# A nanobody against a bacterial DUF4160 protein

The target was a bacterial protein containing a DUF4160 domain, and the binder was a 112-residue nanobody. The site joined a strand near the target's N-terminus to a helix near its C-terminus.

Target sequence: MPVILRFKGYRFFFYSNEGAPLEPAHIHIRGTDGEAKFWLTPEVLLARNDGFNARDLKELVGVVEENRKLLMEAWNDYFA

Starting nanobody: EVQLVESGGGLVQAGGSLRLSCVASGIIISKRLIAWYRQPPGNERDWVATIIKEYITYADSVKGRFTVSRDNAKNTLYLQMNSLEPEDTATYYCWDFKNSIWGQGTLVTVSS

Here is the predicted structure of the unmutated complex.
């Protein structure tokens, strides 16, 4: 499971098996308190949250938005 | 087969600079997500920076001091490390995201 970047104790990654059938581009984030999924297109939107509180999610959304283009290119590199 | 070879490590005093190289074969480095990681002695690998196309992101601990660049003609990725601190002492690796291939690493030692 490839990790694209880290922020504090969080890891940003893709699951390798999500390409069949291919979903819209998204990113998973894992930390000590849980895991979240964000859609990257057409805009950054929370898709799933398992365990993170609202304060942490707000911070993570900011990091995803700041890196949206990099994450989209990583998705295309991995799944194309 | 994909191979990554790091070089340019050495001993440097605090405040100094080094430039590391990662020479790639078996992939076109300008089209791939490549990352720099480092492993301090006795610790786990720690993420440093990621580059894909024109997009680059850095770990907070190195922002403003480290710069990633590449030379597409030489299929080589660079890590320019400035204002080095003893905490930057580590073996530095480049990593190809898609194939999960690591280089052998290059040791950087920063003395106070």
């Amino acid at each position: 499971m490839p990790v694209i970047l880290r922020f504090k104790g969080y890891r940003f990654f893709f699951y390798s098996n999500e390409g069949a059938p291919l979903e819209p581009a998204h990113i998973h984030i894992r930390g000590t308190d849980g895991e979240a999924k964000f859609w990257l297109t057409p805009e950054v939107l929370l898709a799933r949250n398992d365990g993170f509180n609202a304060r942490d999610l707000k911070e993570l959304v900011g990091v995803v938005e700041e890196n949206r283009k990099l994450l989209m290119e990583a998705w295309n590199d991995y799944f194309a | 087969e994909v191979q990554l070879v790091e070089s340019g490590g050495g001993l440097v005093q605090a405040g100094g600079s080094l430039r590391l190289s990662c020479v790639a074969s078996g992939i076109i480095i300008s089209k791939r997500l490549i990352a720099w990681y480092r492993q301090p002695p006795g610790n786990e690998r720690d993420w440093v920076a990621t580059i894909i196309k024109e997009y680059i992101t850095y770990a907070d601990s190195v922002k403003g001091r480290f710069t990633v660049s590449r030379d597409n003609a030489k299929n080589t990725l660079y890590l320019q490390m400035n204002s080095l601190e003893p905490e930057d002492t580590a073996t530095y690796y480049c990593w190809d995201f898609k194939n999960s291939i690591w280089g052998q690493g290059t040791l950087v030692t920063v003395s106070s």

All structures and outcomes here were computed, and no affinity was measured. Numbering is sequential along each chain rather than by antibody convention.

The target's strand presented I4, L5 and R6, preceded by P2 and V3. Its helix presented N67, K69, L70, E73, A74, D77 and Y78. Each design mutated the parent sequence, meaning the best nanobody up to that point.

## Between the strand and the helix

The first design changed F to L at position 97 in CDR3, where the ring had rested on target P2, I4, F14, A74 and Y78. The predicted verdict was an improved binder, and it became the parent sequence. L97 kept only P2, I4 and Y78, while binder D46 gained a salt bridge to target R6. The smaller side chain may have let the nanobody settle differently, though the contacts did not fully explain the gain.

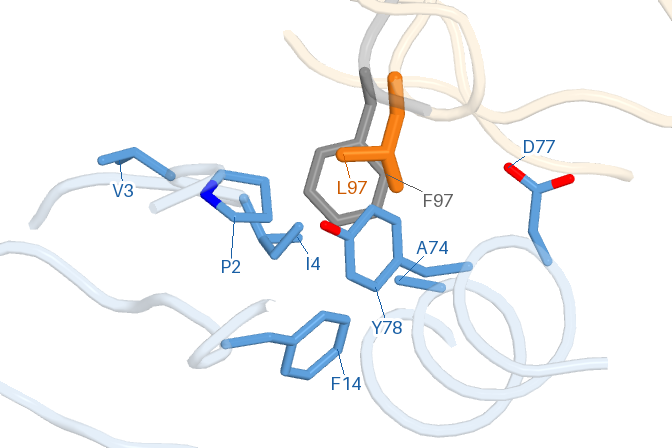
F to L at binder position 97 near target P2, I4, F14, A74 and Y78, with the old side chain gray, the new one orange and target residues blue. These views use one predicted model apiece and draw its polar contacts as dashes; a bond that most other predictions lack is treated as absent in the text.

Next came R to K at position 32 in CDR1 and T to V at position 57 in CDR2. R32 had formed a salt bridge with target D77, and T57 had lain against target L5 and L70. The modelled effect on binding was positive, and both mutations were carried forward. The new residues kept those contacts, although the D46 salt bridge disappeared. Valine replaces threonine's hydroxyl with a methyl, which plausibly suited two leucine neighbours, but neither mutation was tested alone.

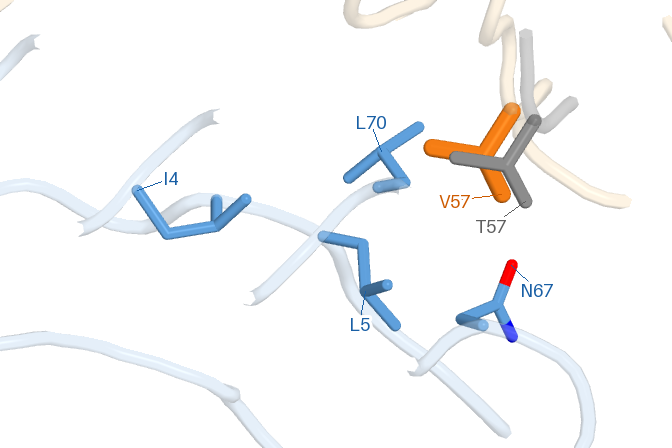
T to V at position 57, with target I4, L5, N67 and L70.

## The middle of the helix

Another design combined L to R at position 33 with V to W at position 57. L33 had touched target A74 and D77, with a backbone hydrogen bond to D77, while V57 had met L5 and L70. Swapped into the parent sequence, the pair severely impaired predicted binding and was dropped. No reliable pose emerged. A charge beside A74 or a bulky ring between the leucines could have been responsible.

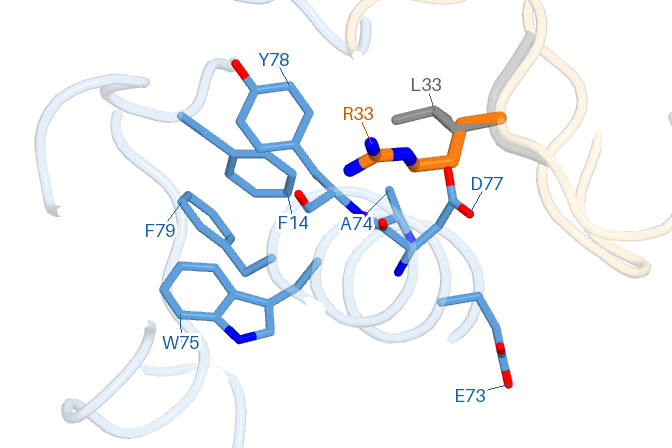
L to R at position 33, overlaid on the parent's pose near target A74, D77 and Y78.

I to M at position 34 was then paired with I to V at position 52. I34 had made no consistent target contact, whereas I52 had leaned on target L70, E73 and D77. According to the model, binding increased greatly, and this became the parent sequence. V52 exchanged D77 for A74, binder L33 additionally reached target Y78, and M34 still had no consistent contact. The shorter valine may have let the helix sit closer, though an indirect contribution from M34 remained possible.

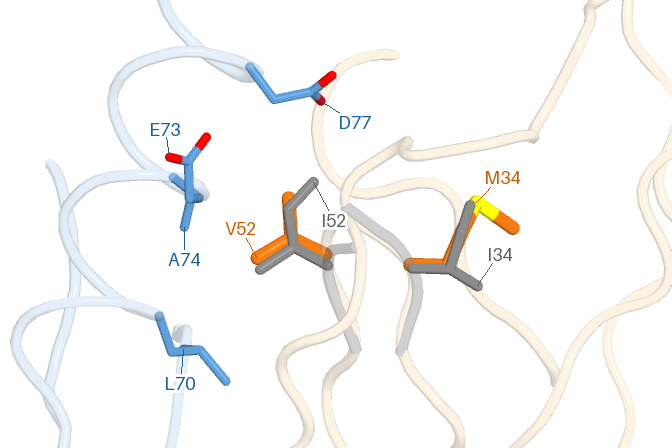
I to V at position 52 and I to M at position 34, with target L70, E73, A74 and D77.

## The helix around K69 and the strand edge

The following design carried Y to W at position 55 and L to V at position 97. Y55 had covered target K69, L70 and E73, while L97 by now only grazed P2, V3, I4 and Y78. The variant was predicted to bind about as strongly as the parent sequence, which was retained. W55 covered the same three residues and V97 touched Y78, suggesting that another ring could do tyrosine's job.

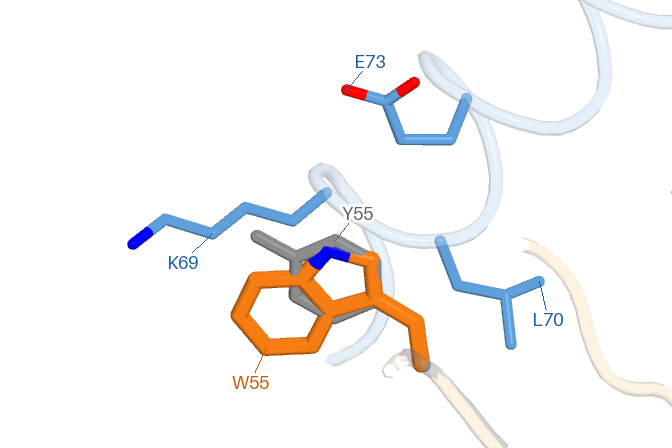
Y to W at position 55, with target K69, L70 and E73.

Y to R at position 55 replaced the ring over target K69, L70 and E73 on its own. The computed verdict was an impaired binder, and it was set aside. R55 lost E73 and brought a positive charge close to K69, while binder V52 lost its contact with L70. Repulsion and reduced packing probably both contributed.

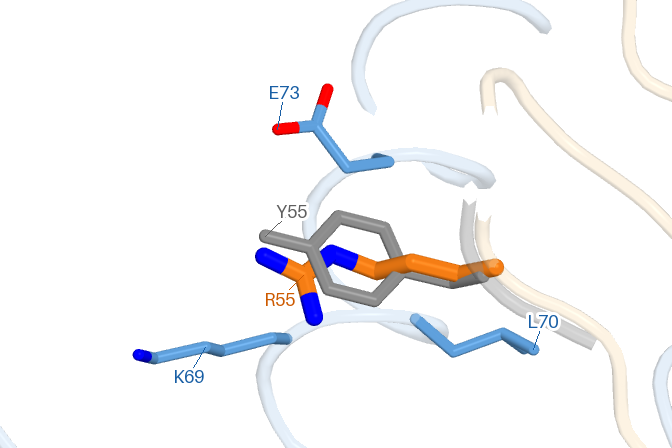
Y to R at position 55, with target K69, L70 and E73.

Y to F at position 55 came with L to M at position 97, again altering the ring on the helix and the leucine's light contact near the strand. The predicted effect on binding was roughly neutral, so the parent sequence stayed. F55 retained target K69, L70 and E73, and M97 rested on P2 and I4. Tyrosine's hydroxyl appeared dispensable.

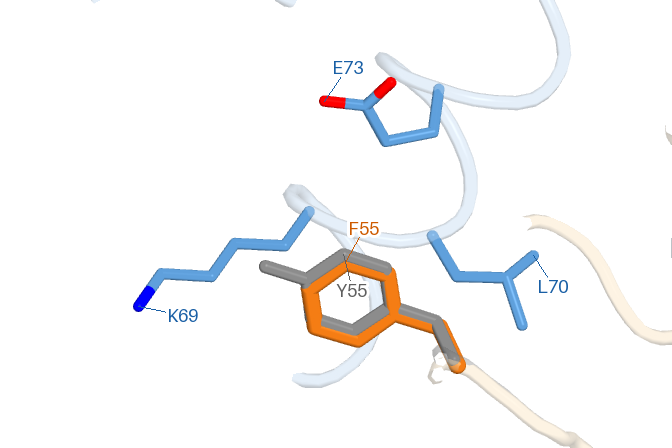
Y to F at position 55, with target K69, L70 and E73.

## CDR1 and CDR2 along the helix and strand

L to N at position 33 was tried with I to V at position 56. L33 had contacted target A74, D77 and Y78, while I56 had only brushed L70. Together they sharply weakened modelled binding and were not kept. The model could not place the nanobody with confidence. Losing leucine's nonpolar surface seemed the likelier cause, given how little I56 had touched.

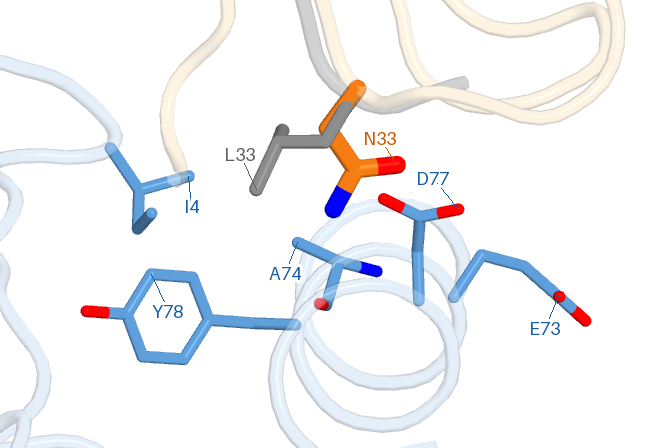
L to N at position 33, overlaid on the parent's pose near target A74, D77 and Y78.

The next design made L to K at position 33 and T to Y at position 50. L33 had sat against the helix, and T50 had touched target I4 and hydrogen-bonded to its backbone. The model predicted a large decrease in binding, and the parent sequence stood. With no dependable pose, the cause was uncertain. Lysine may have suited the nonpolar patch poorly, and tyrosine may have crowded the strand.

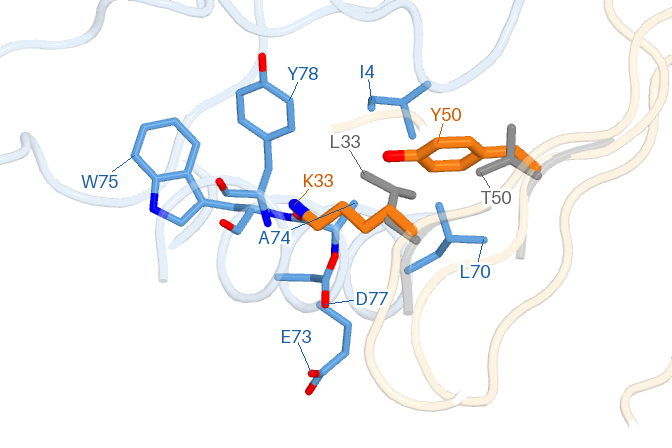
L to K at position 33 and T to Y at position 50, overlaid on the parent's pose near target I4, A74, D77 and Y78.

Y to N at position 55 and I to L at position 56 altered the ring over target K69, L70 and E73 and its neighbour, which skimmed L70. The variant was expected to bind less strongly than the parent sequence and was discarded. N55 kept K69 and L70 but lost E73, while L56 still only skimmed L70. Asparagine was probably too small to replace the ring.

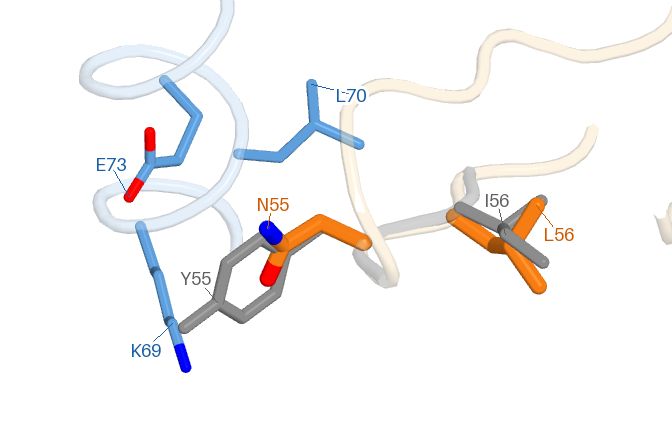
Y to N at position 55 and I to L at position 56, with target K69, L70 and E73.

## CDR2 and CDR3 on either side of the site

Y to A at position 55 accompanied L to F at position 97. Y55 had spanned three helix residues, and L97 had lightly touched target P2, V3, I4 and Y78. The predicted verdict was an impaired binder, which was not pursued. A55 reached only L70, while F97 packed against all four of leucine's neighbours. Binder Y37 gained a hydrogen bond to the target V3 backbone and D46 regained target R6, but binder K98 lost D77 and Y78. Gains along the strand apparently did not offset losses along the helix.

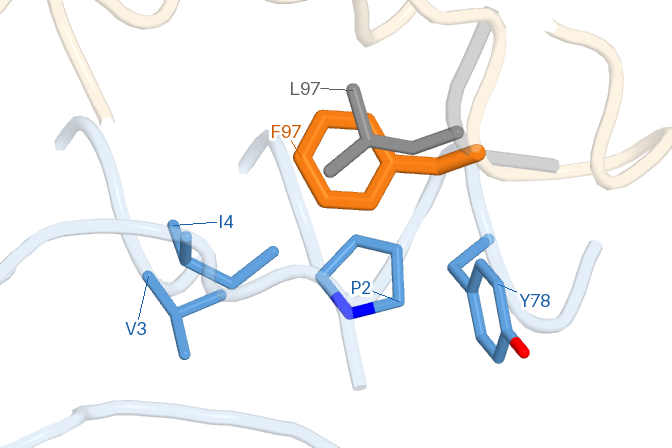
L to F at position 97, with target P2, V3, I4 and Y78.

V to I at position 57 was combined with K to I at position 98. V57 had met target L5 and L70, while K98 had hydrogen-bonded to the D77 backbone and lain against Y78. The computed effect on binding was strongly negative, and neither mutation was kept. No trustworthy pose was found. Isoleucine cannot supply a side-chain hydrogen bond at 98, though crowding at 57 was also possible.

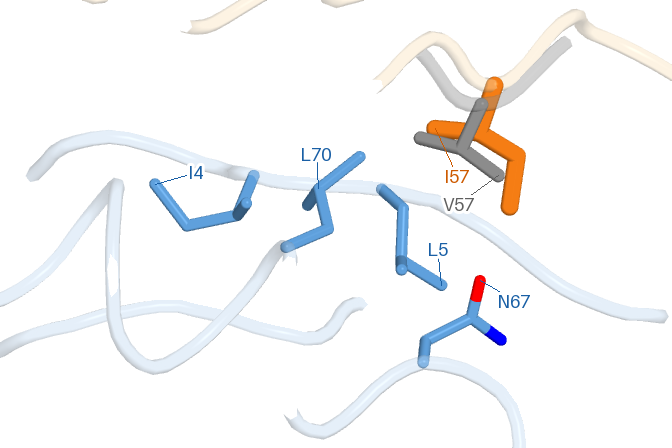
V to I at position 57, with target I4, L5, N67 and L70.

## The helix from E73 to Y78

V to F at position 52 was joined by Y to F at position 55. V52 had nestled against target L70, E73 and A74, with Y55 alongside on K69, L70 and E73. Placed in the parent sequence, the pair greatly impaired predicted binding and was rejected. The pose became unreliable. Since F55 had been tolerated earlier, excess bulk at 52 was the likelier cause.

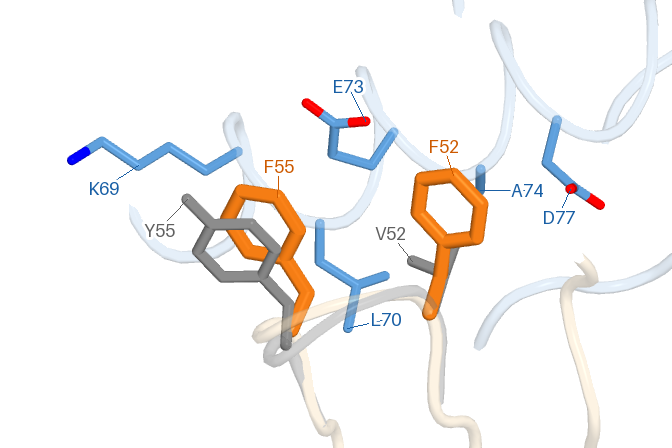
V to F at position 52 and Y to F at position 55, overlaid on the parent's pose near target K69, L70, E73 and A74.

Another design took K to V at position 31 and K to L at position 53. K31 had only grazed target D77, whereas K53 had packed against E73 and formed a salt bridge with it. Modelled binding fell steeply, and the parent sequence was kept. No convincing pose remained. Removing two positive charges near an acidic surface plausibly hurt, especially the partner of E73.

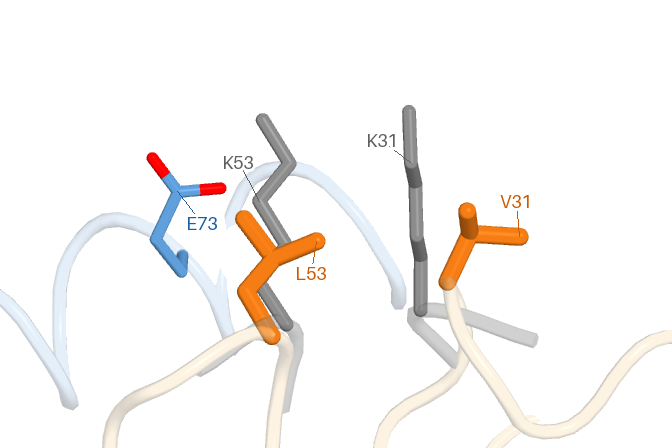
K to L at position 53 and K to V at position 31, with target E73.

L to Q at position 33 was the sole mutation in the next design, replacing the leucine on target A74, D77 and Y78. The variant was predicted to bind far less strongly than the parent sequence and was dropped. It had no well-defined pose. This isolated position 33 and suggested a need for nonpolar packing there, consistent with the designs carrying R, N or K.

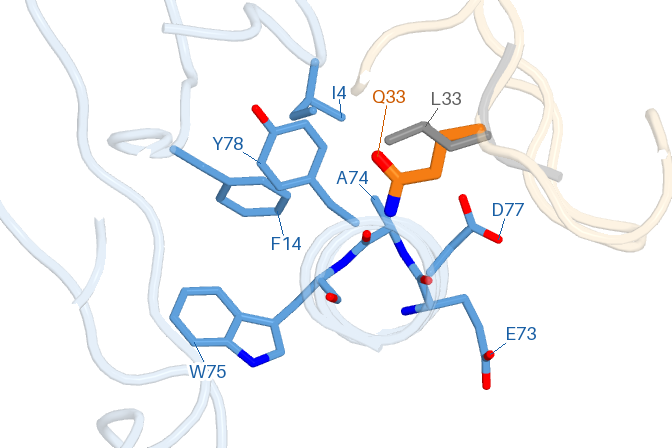
L to Q at position 33, overlaid on the parent's pose near target A74, D77 and Y78.

K to H at position 32 was paired with L to K at position 33. K32 had formed the salt bridge to target D77, beside L33 on A74, D77 and Y78. The computed verdict was a severely impaired binder, leaving the parent sequence in place. The model found no secure pose. Mostly uncharged histidine would weaken the salt bridge, but losing L33 could have been enough.

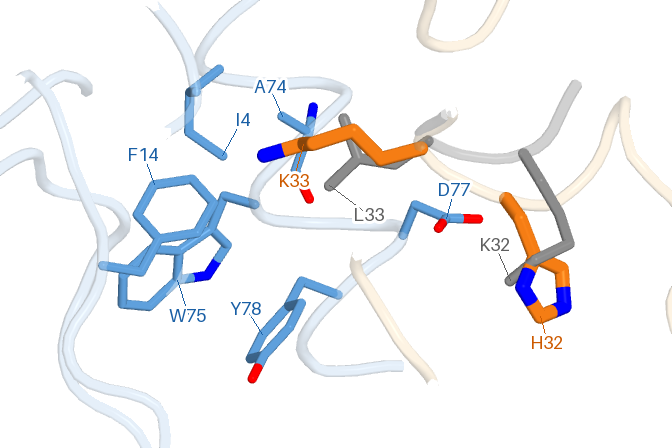
K to H at position 32 and L to K at position 33, overlaid on the parent's pose near target A74, D77 and Y78.

## What the target favored

The best design was the fourth, which carried K32, M34, V52, V57 and L97 as its changes from the start. It was predicted to bind far better than the starting nanobody, with a confidently modelled interface.

Final nanobody: EVQLVESGGGLVQAGGSLRLSCVASGIIISKKLMAWYRQPPGNERDWVATIVKEYIVYADSVKGRFTVSRDNAKNTLYLQMNSLEPEDTATYYCWDLKNSIWGQGTLVTVSS

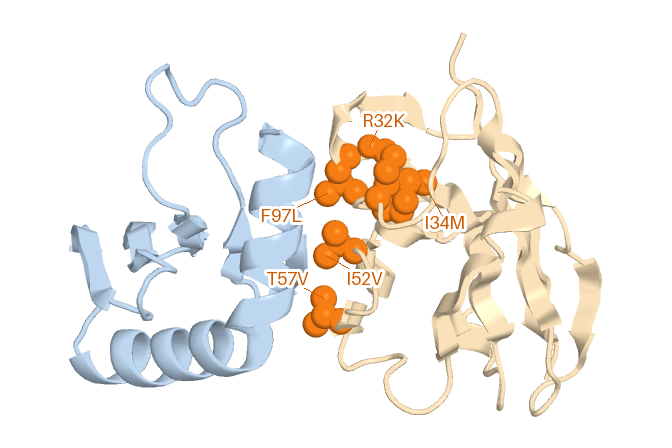
The final complex, with the target pale blue, the binder pale orange and side chains that differ from the start as orange spheres.

The predictions favored a nonpolar center on the binder: leucine at 33 against target A74 and Y78, and compact valines at 52 and 57 around target L70. They favored an aromatic ring at 55 across target K69, L70 and E73. Binder T50 and W47 held the strand, while position 97 accepted L, V or M in the combinations tried. Around this center, the favored design kept lysines at 32 and 53 for target D77 and E73, and at 98 for the D77 backbone.

The predictions argued most directly against a polar residue at binder position 33 and arginine at 55. Small side chains at 55, larger ones at 50, 52 or 57, and loss of those lysines also looked unfavorable, though that evidence came only from paired mutations.